# Designing an antibody Fv against a YwqK family antitoxin

The target is a YwqK family toxin-antitoxin system antitoxin from Verrucomicrobiales, possibly a single domain of it: MKSNLHLLIALIFLIGCEKNQPAKLSLPLGSVHYNTLSLRSDKLWYKKDSNEPFSGDFFEMSGNAKWSEGTVDNGKMTKWVKYHLNGNRKSKQVWKNGNLAGVQTKWHSNGKKFIELNYKDGEELSASYWNKKGKTVNDIEDARK

The starting Fv, numbered sequentially along each chain: VH: DVQLQESGPSLVKPSQTLSLTCSVTGDVIRFAGWSWIRKFPGNRLEYMGYVYKTGLRAYNPSLKSRISITRDTSKNQYYLDLNSVTTEDTATYYCANRMLQYWGQGTLVTVSA VL: DIVLTQSPATLSVTPGNSVSLSCRASQSVMTNLHWYQQKSHESPRLLIKFAVNLVSGIPSRFSGSGSGTDFTLSINSVETEDFGMYFCQQSDFELFTFGGGTKLEIK

Computed backbone of the complex, before any changes:
């Protein structure tokens, strides 16, 4: 029943014990692999073999590195984080009641902010850009520099 | 109800600047971001870029040094300038809001000698 | 750039039958994937936003599913007014990109 979970936890802990994992690898017990989940047309997340909305954490690996992780509450995504290959956060999206809400963030590989979008009830209210030196800019091309 | 309407020339000569206006009614452009999109012959859509209320903007890298999107909040209009056009810039040009929910009717611009 | 690959390029269907249109992203867009219909001489019309959310006023025979890199638009019991082009579009933070489209035509 939980053999895949035990294997995945052990793999994650092994990756987390290596010195080149910059993000803390602290997945709670009961975290599932992203590939076991699906977002269905009723707007809820499920385990593929279940008819009950999923609650819990999930993760996604690329080789030995955590690629993404997130949290679902009663079928509704609340948080999804993606990582750069170096383990720094790449992007984070947050939801409330199934809609994008609050601050959505993308980071440069050096860990400084790149893009910040503010949402309310699925509507984008504002946007900000920063270059790799952490300075605010008005042009996304300048932000990539 | 938000309504968008493109206006400008339907014919532009190579090497000239293509300039289009989007007039917005039913919303105040100061509060949101506004986009330009084009559709080439053969049904390929290309997102060209947007401008936001703070002057914040993003342009498609393929158009980098040729494109400018500006706005005039007193007229509730925003604009596309595409410099140094070639026949490959022949397309139907659309204005739209940031989230691409509301679109103008589109205007065909032909680039030819 | 995030490349969106739509398949099939053309889909022929008899009205009353159901179809599924595929959109695959070159990298994960989470759920930031939207579907549009464009009929001849019309502007694109938003059908589905954020992978699964049917836009108000769009018939319930349209539905969306998927996340990450693989997305599907489904039309249950296709009607004659449904024929036209269908595009997916991603909105993962930076600049938007569109898929190449699927033409839905009468068989």
């Amino acid at each position: 029943m939980k053999s895949n979970l035990h294997l995945l936890i052990a793999l994650i802990f092994l990756i987390g014990c290596e010195k080149n994992q910059p993000a803390k690898l602290s997945l709670p017990l009961g975290s599932v692999h992203y590939n076991t989940l699906s977002l269905r047309s009723d707007k809820l997340w499920y385990k593929k073999d279940s008819n009950e909305p999923f609650s819990g954490d999930f993760f996604e690996m690329s080789g030995n590195a955590k690629w993404s992780e997130g949290t679902v509450d009663n079928g509704k995504m609340t948080k999804w984080v993606k990582y750069h290959l170096n383990g720094n956060r790449k992007s984070k999206q947050v939801w409330k009641n199934g809609n994008l809400a609050g601050v959505q963030t993308k980071w440069h590989s050096n860990g400084k902010k790149f893009i910040e979008l503010n949402y309310k009830d699925g509507e984008e209210l504002s946007a900000s850009y920063w270059n790799k030196k952490g300075k605010t800019v008005n042009d996304i091309e300048d932000a990539r520099k | 109800d938000v309504q968008l309407q493109e206006s400008g020339p339907s014919l532009v000569k190579p090497s000239q600047t293509l300039s289009l206006t989007c007039s917005v009614t039913g919303d105040v452009i100061r509060f949101a971001g506004w986009s330009w999109i084009r559709k080439f012959p053969g049904n390929r859509l290309e997102y060209m870029g947007y401008v936001y209320k703070t002057g914040l903007r993003a342009y498609n890298p393929s158009l980098k040094s040729r494109i400018s999107i500006t706005r005039d909040t007193s007229k509730n209009q925003y604009y596309l300038d595409l410099n140094s056009v070639t026949t490959e810039d022949t397309a139907t040009y659309y204005c739209a809001n940031r989230m691409l929910q509301y679109w103008g009717q589109g205007t065909l611009v032909t680039v030819s000698a | 750039d995030i490349v969106l690959t739509q398949s099939p390029a053309t889909l022929s269907v008899t009205p009353g039958n159901s179809v599924s249109l595929s959109c695959r992203a070159s990298q994960s867009v989470m759920t930031n994937l939207h579907w549009y219909q464009q009929k001849s001489h019309e502007s694109p019309r938003l059908l589905i936003k954020f992978a699964v959310n049917l836009v108000s006023g769009i018939p319930s025979r349209f539905s969306g599913s998927g996340s990450g890199t693989d997305f599907t638009l489904s039309i249950n019991s296709v009607e004659t007014e449904d024929f036209g082009m269908y595009f997916c579009q991603q909105s993962d933070f930076e600049l938007f990109t569109f898929g190449g489209g699927t033409k839905l035509e009468i068989k």

Every structure and binding effect here is computed rather than measured.

## The VH and VL loops

Trial 1 mutates VH A to W at position 58, VH R to K at 98 and VL S to F at 28. The old residues contact target I140, E124 and K82, respectively. Does this weaken or strengthen predicted binding?

Result: It weakens it greatly. Those contacts survive, and VL F28 adds target Y34, E60 and W67, but other VL contacts with target Q93, L100 and K106 disappear. The added bulk may shift the Fv.

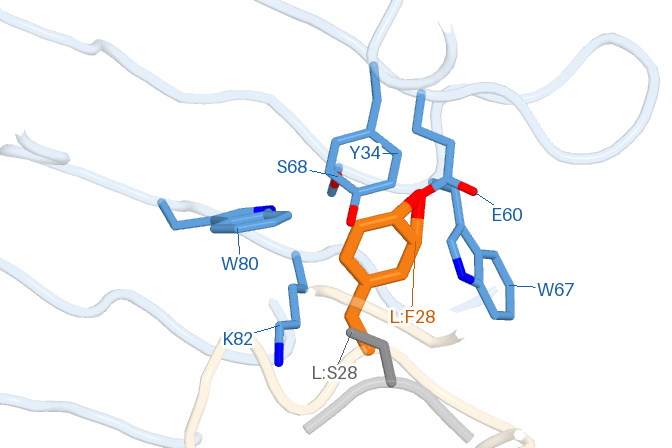
VL S to F at position 28 near target Y34, W67 and K82, with the old side chain gray, the new one orange and target residues blue. Here and below, any dashes link polar atoms that lie close in one sampled model; the text goes by what most predictions agree on, which may be fewer bonds.

Trial 2 changes VH L to I at position 56, VL F to L at 50 and VL N to P at 53. The first rests on target A127 and Y129, the second on L100, the third on K43. Is a colleague right to expect poorer binding?

Result: Yes, predicted binding is far poorer. No reliable pose emerges, so contacts cannot explain the loss.

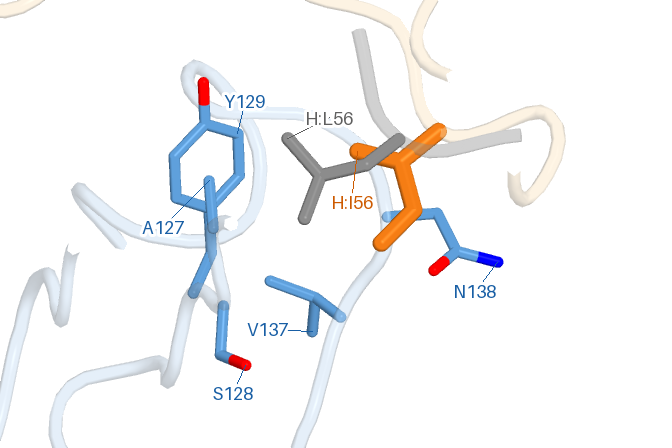
VH L to I at position 56, laid onto the earlier pose beside target A127 and Y129.

Trial 3 changes VH Y to F at position 52, where tyrosine hydrogen-bonds to the backbone of target L125 and S126. In VL, it changes S to G at 28, M to L at 30 and T to N at 31, a stretch facing target W80, K82 and Q93. What happens to binding?

Result: Predicted binding falls sharply. Losing the tyrosine hydroxyl could matter, but with four mutations and an uncertain pose, the cause stays open.

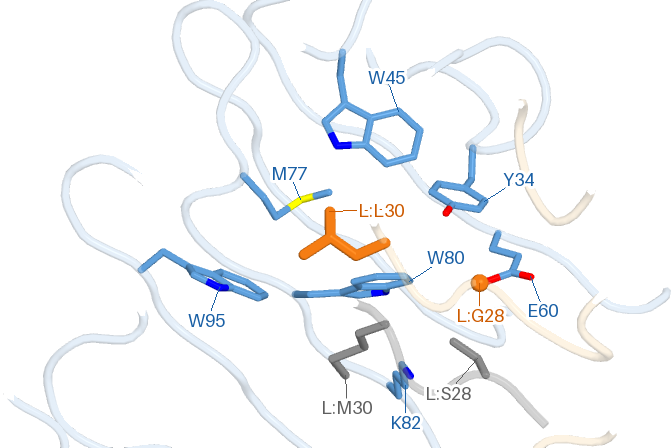
VL M to L at position 30 and S to G at 28, near target Y34, W80 and K82.

Trial 4 changes VH G to A at position 33, VH M to Y at 99 and VL T to I at 31. G33 has no steady partner, M99 grazes target Y119 and E124, and T31 grazes target L39, W45, W80 and W95. Does the association weaken or strengthen?

Result: It is predicted to strengthen, and this variant becomes the incumbent, the design that later mutations build on. VH Y99 hydrogen-bonds to target Y119 and E124, while VL I31 lies against target W45 and W95. Either gain might offset the lost salt bridge between VH R98 and target E124.

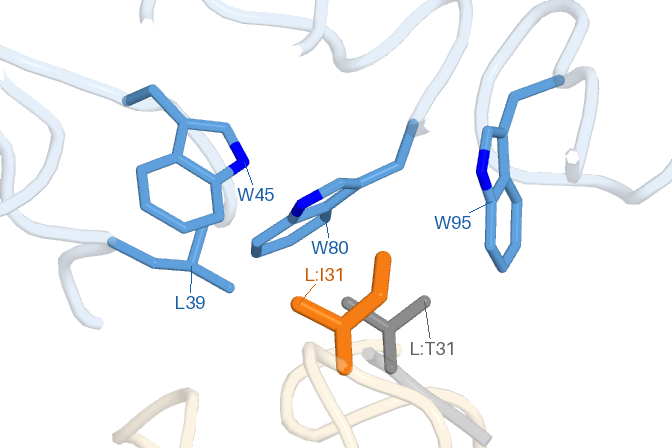
VL T to I at position 31 among target L39, W45, W80 and W95.

Trial 5 changes VH Y to W at position 52, R to T at 57 and Y to F at 59, plus VL Q to S at 27. VH Y52 hydrogen-bonds to target E124, and VH R57 pairs backbones with target N138 and I140 while forming a salt bridge with D139. The other two make only glancing contact. Should we expect poorer binding than the incumbent's?

Result: Yes, far poorer in the prediction. VH W52 keeps the packing without the hydrogen bond, and VH T57 loses the backbone pairing and salt bridge. These polar losses plausibly contribute.

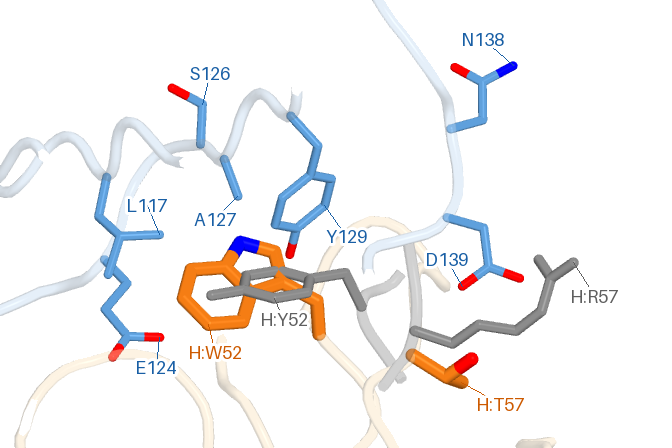
VH Y to W at position 52 and R to T at 57, near target E124, N138 and D139.

Trial 6 changes VH Y to M at position 99, where tyrosine bonds to target Y119 and E124. It also changes VL M to F at 30, F to W at 50 and V to R at 52, whose target partners are W80, L100 and the pair L39 and K43. What does this do to binding?

Result: Predicted binding is much weaker, with no dependable pose. Crowding, or arginine's charge beside target K43, is a possible cause.

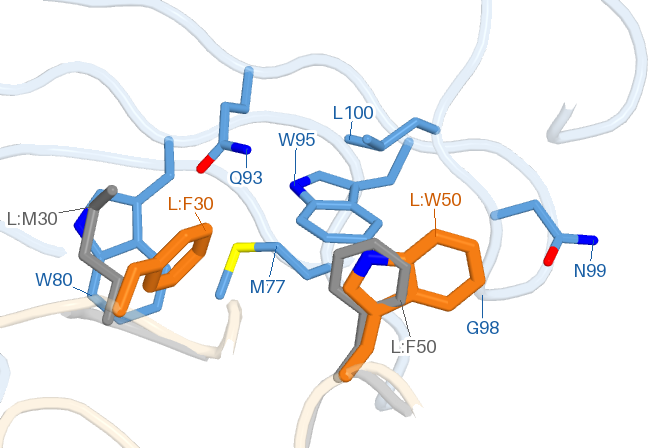
VL M to F at position 30 and F to W at 50, laid onto the earlier pose near target W80, W95 and L100.

## Around target I140 and E124

Trial 7 makes one mutation, VH A to G at position 58, removing a methyl group that rests on target I140. Is the association weaker or stronger?

Result: It is predicted to be stronger, and G58 carries forward. Glycine only brushes I140, while VL D92 trades a salt bridge with target K106 for one with K82 and gains a backbone hydrogen bond to K106. VL F93 reaches target F114. The mutation may let the Fv settle differently.

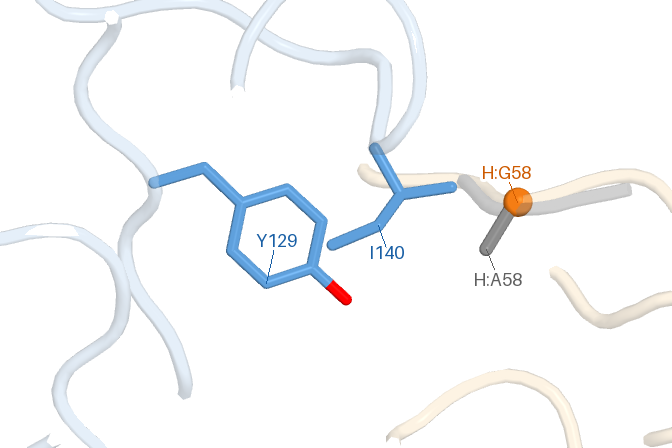
VH A to G at position 58 beside target Y129 and I140.

Trial 8 changes VH T to S at position 54, L to A at 56, G to A at 58 and Y to L at 99. T54 has no steady partner, L56 covers target A127, Y129 and N138, G58 brushes target I140, and Y99 bonds to target Y119 and E124. Would you agree with a colleague who expects a loss?

Result: The prediction agrees: binding is weaker. VH A56 retains only target Y129, VH L99 has no steady contact, and VH R57 loses its bond to target N138. VH A58 regains target I140 but undoes trial 7, so several mutations could share the blame.

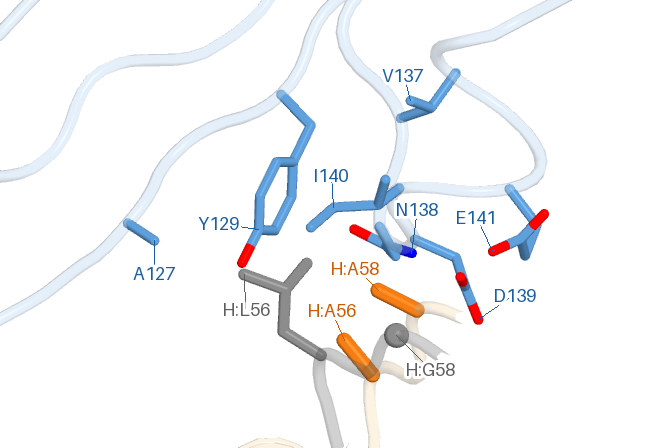
VH L to A at position 56 and G to A at 58, near target A127, Y129 and I140.

Trial 9 changes VH A to P at position 32 and Y to M at 99, with VL I to T at 31 and L to P at 95. VH A32 grazes target E124 and L125, and VH Y99 bonds to target Y119 and E124. VL I31 and L95 lie against target W95 and I140, respectively. How does binding respond?

Result: Predicted binding strengthens, and all four mutations enter the incumbent. VH P32 sits against target E124 and L125, and VH R98 regains its salt bridge. The other three new residues make only light contact. Proline may usefully stiffen the loops, though no mutation is isolated.

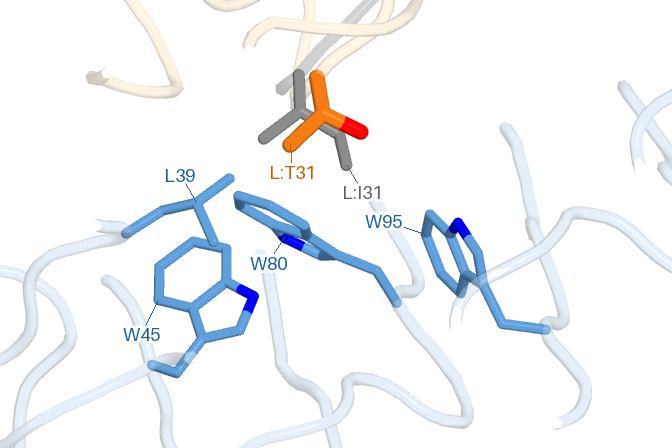
VL I to T at position 31 among target L39, W45, W80 and W95.

## CDR-H2 and the light-chain contacts

Trial 10 changes VH L to F at position 56 and R to S at 57, which contact target A127 to Y129 and N138 to I140. It also changes VL S to E at 28 and N to S at 32, which hydrogen-bond to target K82 and Q93. Does the association weaken or strengthen?

Result: It weakens in the prediction. VH F56 spreads onto target V137 to I140, but VH S57 leaves target D139 and VL S32 loses the Q93 bond. VL E28 also sits near target E60, where repulsion may add to the cost.

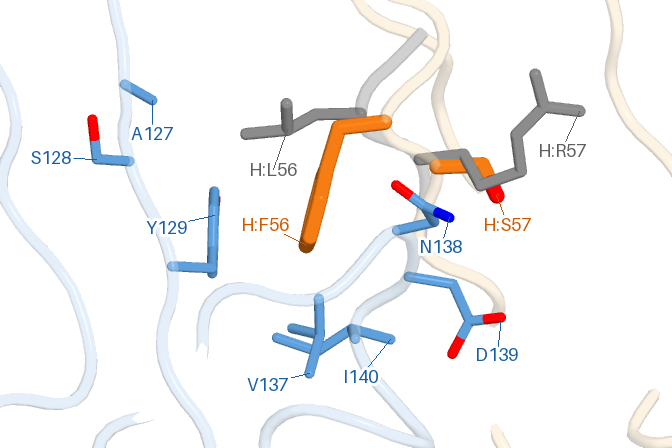
VH L to F at position 56 and R to S at 57, near target Y129, N138 and D139.

Trial 11 changes VH P to A at position 32, T to S at 54 and M to R at 99, plus VL T to I at 31. VH P32 rests on target E124 and L125, while the others touch the target lightly at most. Is it fair to expect poorer binding?

Result: Yes, predicted binding drops. VL I31 regains target W95, but VH A32 keeps only target L125, and VH R98 loses its salt bridge. Reduced contact with target E124 may be responsible.

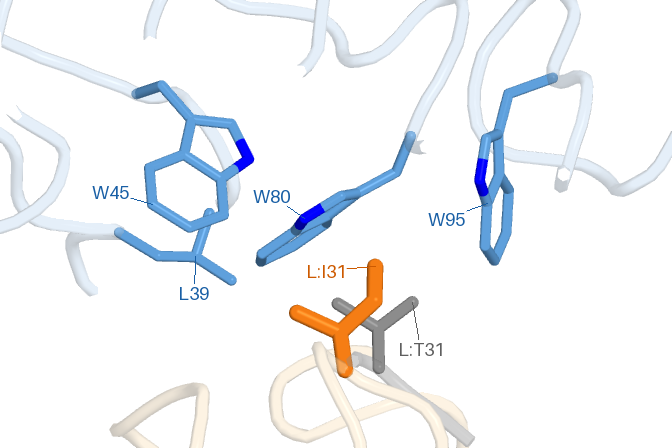
VL T to I at position 31 beside target W45, W80 and W95.

Trial 12 changes VH Y to G at position 50, R to L at 57, G to F at 58 and Y to V at 59. Y50 bonds to target Y129, R57 runs along target N138 to I140, and the other two brush I140. What does this do to binding?

Result: Nothing notable is predicted, and the incumbent stays. VH G50 loses target Y129, but VH L57 preserves the backbone pairing and D139 contact, and VH F58 meets target I140. Gains and losses may cancel.

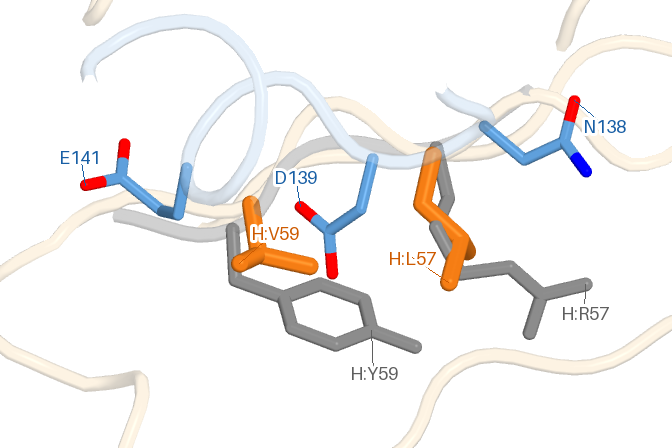
VH R to L at position 57 and Y to V at 59, near target N138, D139 and E141.

Trial 13 changes VL V to I at position 52, against target L39 and K43. Does this loosen or tighten the association?

Result: It does neither in the prediction, so valine stays. Isoleucine touches the same residues, suggesting its extra carbon adds little.

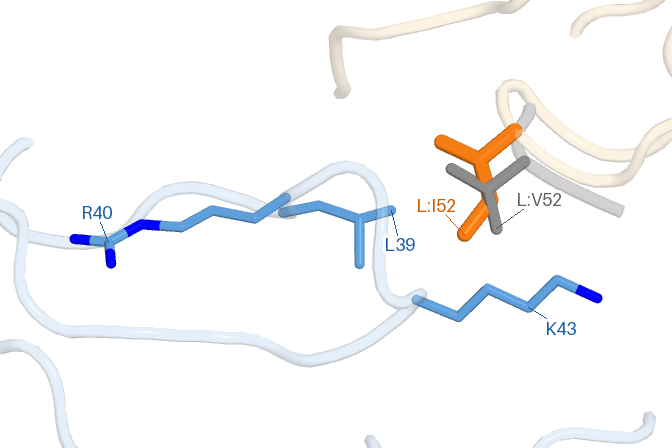
VL V to I at position 52 beside target L39, R40 and K43.

Trial 14 changes VH G to M at position 58, where glycine skims target I140. Does it bind more poorly, as a colleague suspects?

Result: No, predicted binding is comparable, and glycine stays. Methionine lies against I140, so simple relief of crowding is unlikely to explain glycine's advantage over alanine.

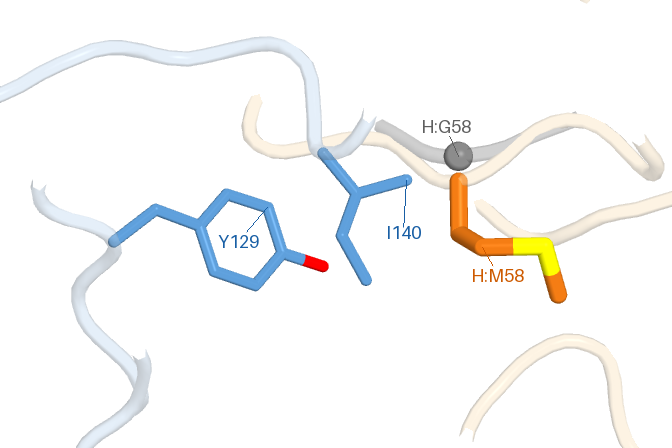
VH G to M at position 58 beside target Y129 and I140.

## The whole interface

The best design comes from trial 9 and is predicted to bind far better than the start. It differs by VH P32, A33 and G58 and VL P95: VH: DVQLQESGPSLVKPSQTLSLTCSVTGDVIRFPAWSWIRKFPGNRLEYMGYVYKTGLRGYNPSLKSRISITRDTSKNQYYLDLNSVTTEDTATYYCANRMLQYWGQGTLVTVSA VL: DIVLTQSPATLSVTPGNSVSLSCRASQSVMTNLHWYQQKSHESPRLLIKFAVNLVSGIPSRFSGSGSGTDFTLSINSVETEDFGMYFCQQSDFEPFTFGGGTKLEIK

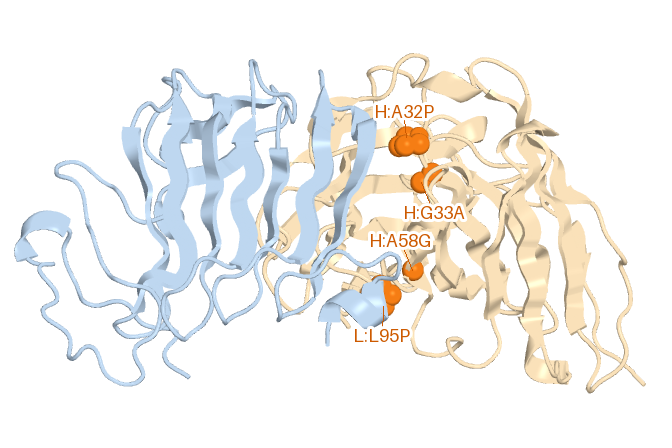
The final complex, with the target pale blue, the binder pale orange and side chains that differ from the start as orange spheres.

In VH, the predictions favor surrounding target E124 with packing from P32, a hydrogen bond from Y52 and a positive charge from R98. They favor leucine at 56 against target A127 to Y129, and backbone pairing from 57 to target N138 and I140, which arginine and leucine both support. Position 58 prefers glycine to alanine but accepts methionine.

In VL, the favored design sets hydrophobic M30, F50 and V52 against target W80, L100 and L39. VL N32 and S67 hydrogen-bond to target Q93 and Y34, acidic VL D92 pairs with target K82, and aromatic VL F93 lies against target K106.

The predictions argue against enlarging VL 28, 30 and 50, placing like charges near target E60 or K43, and giving up the hydrogen bonds at VH 52 and 57. Each warning rests on combined mutations, so it remains tentative for any single position.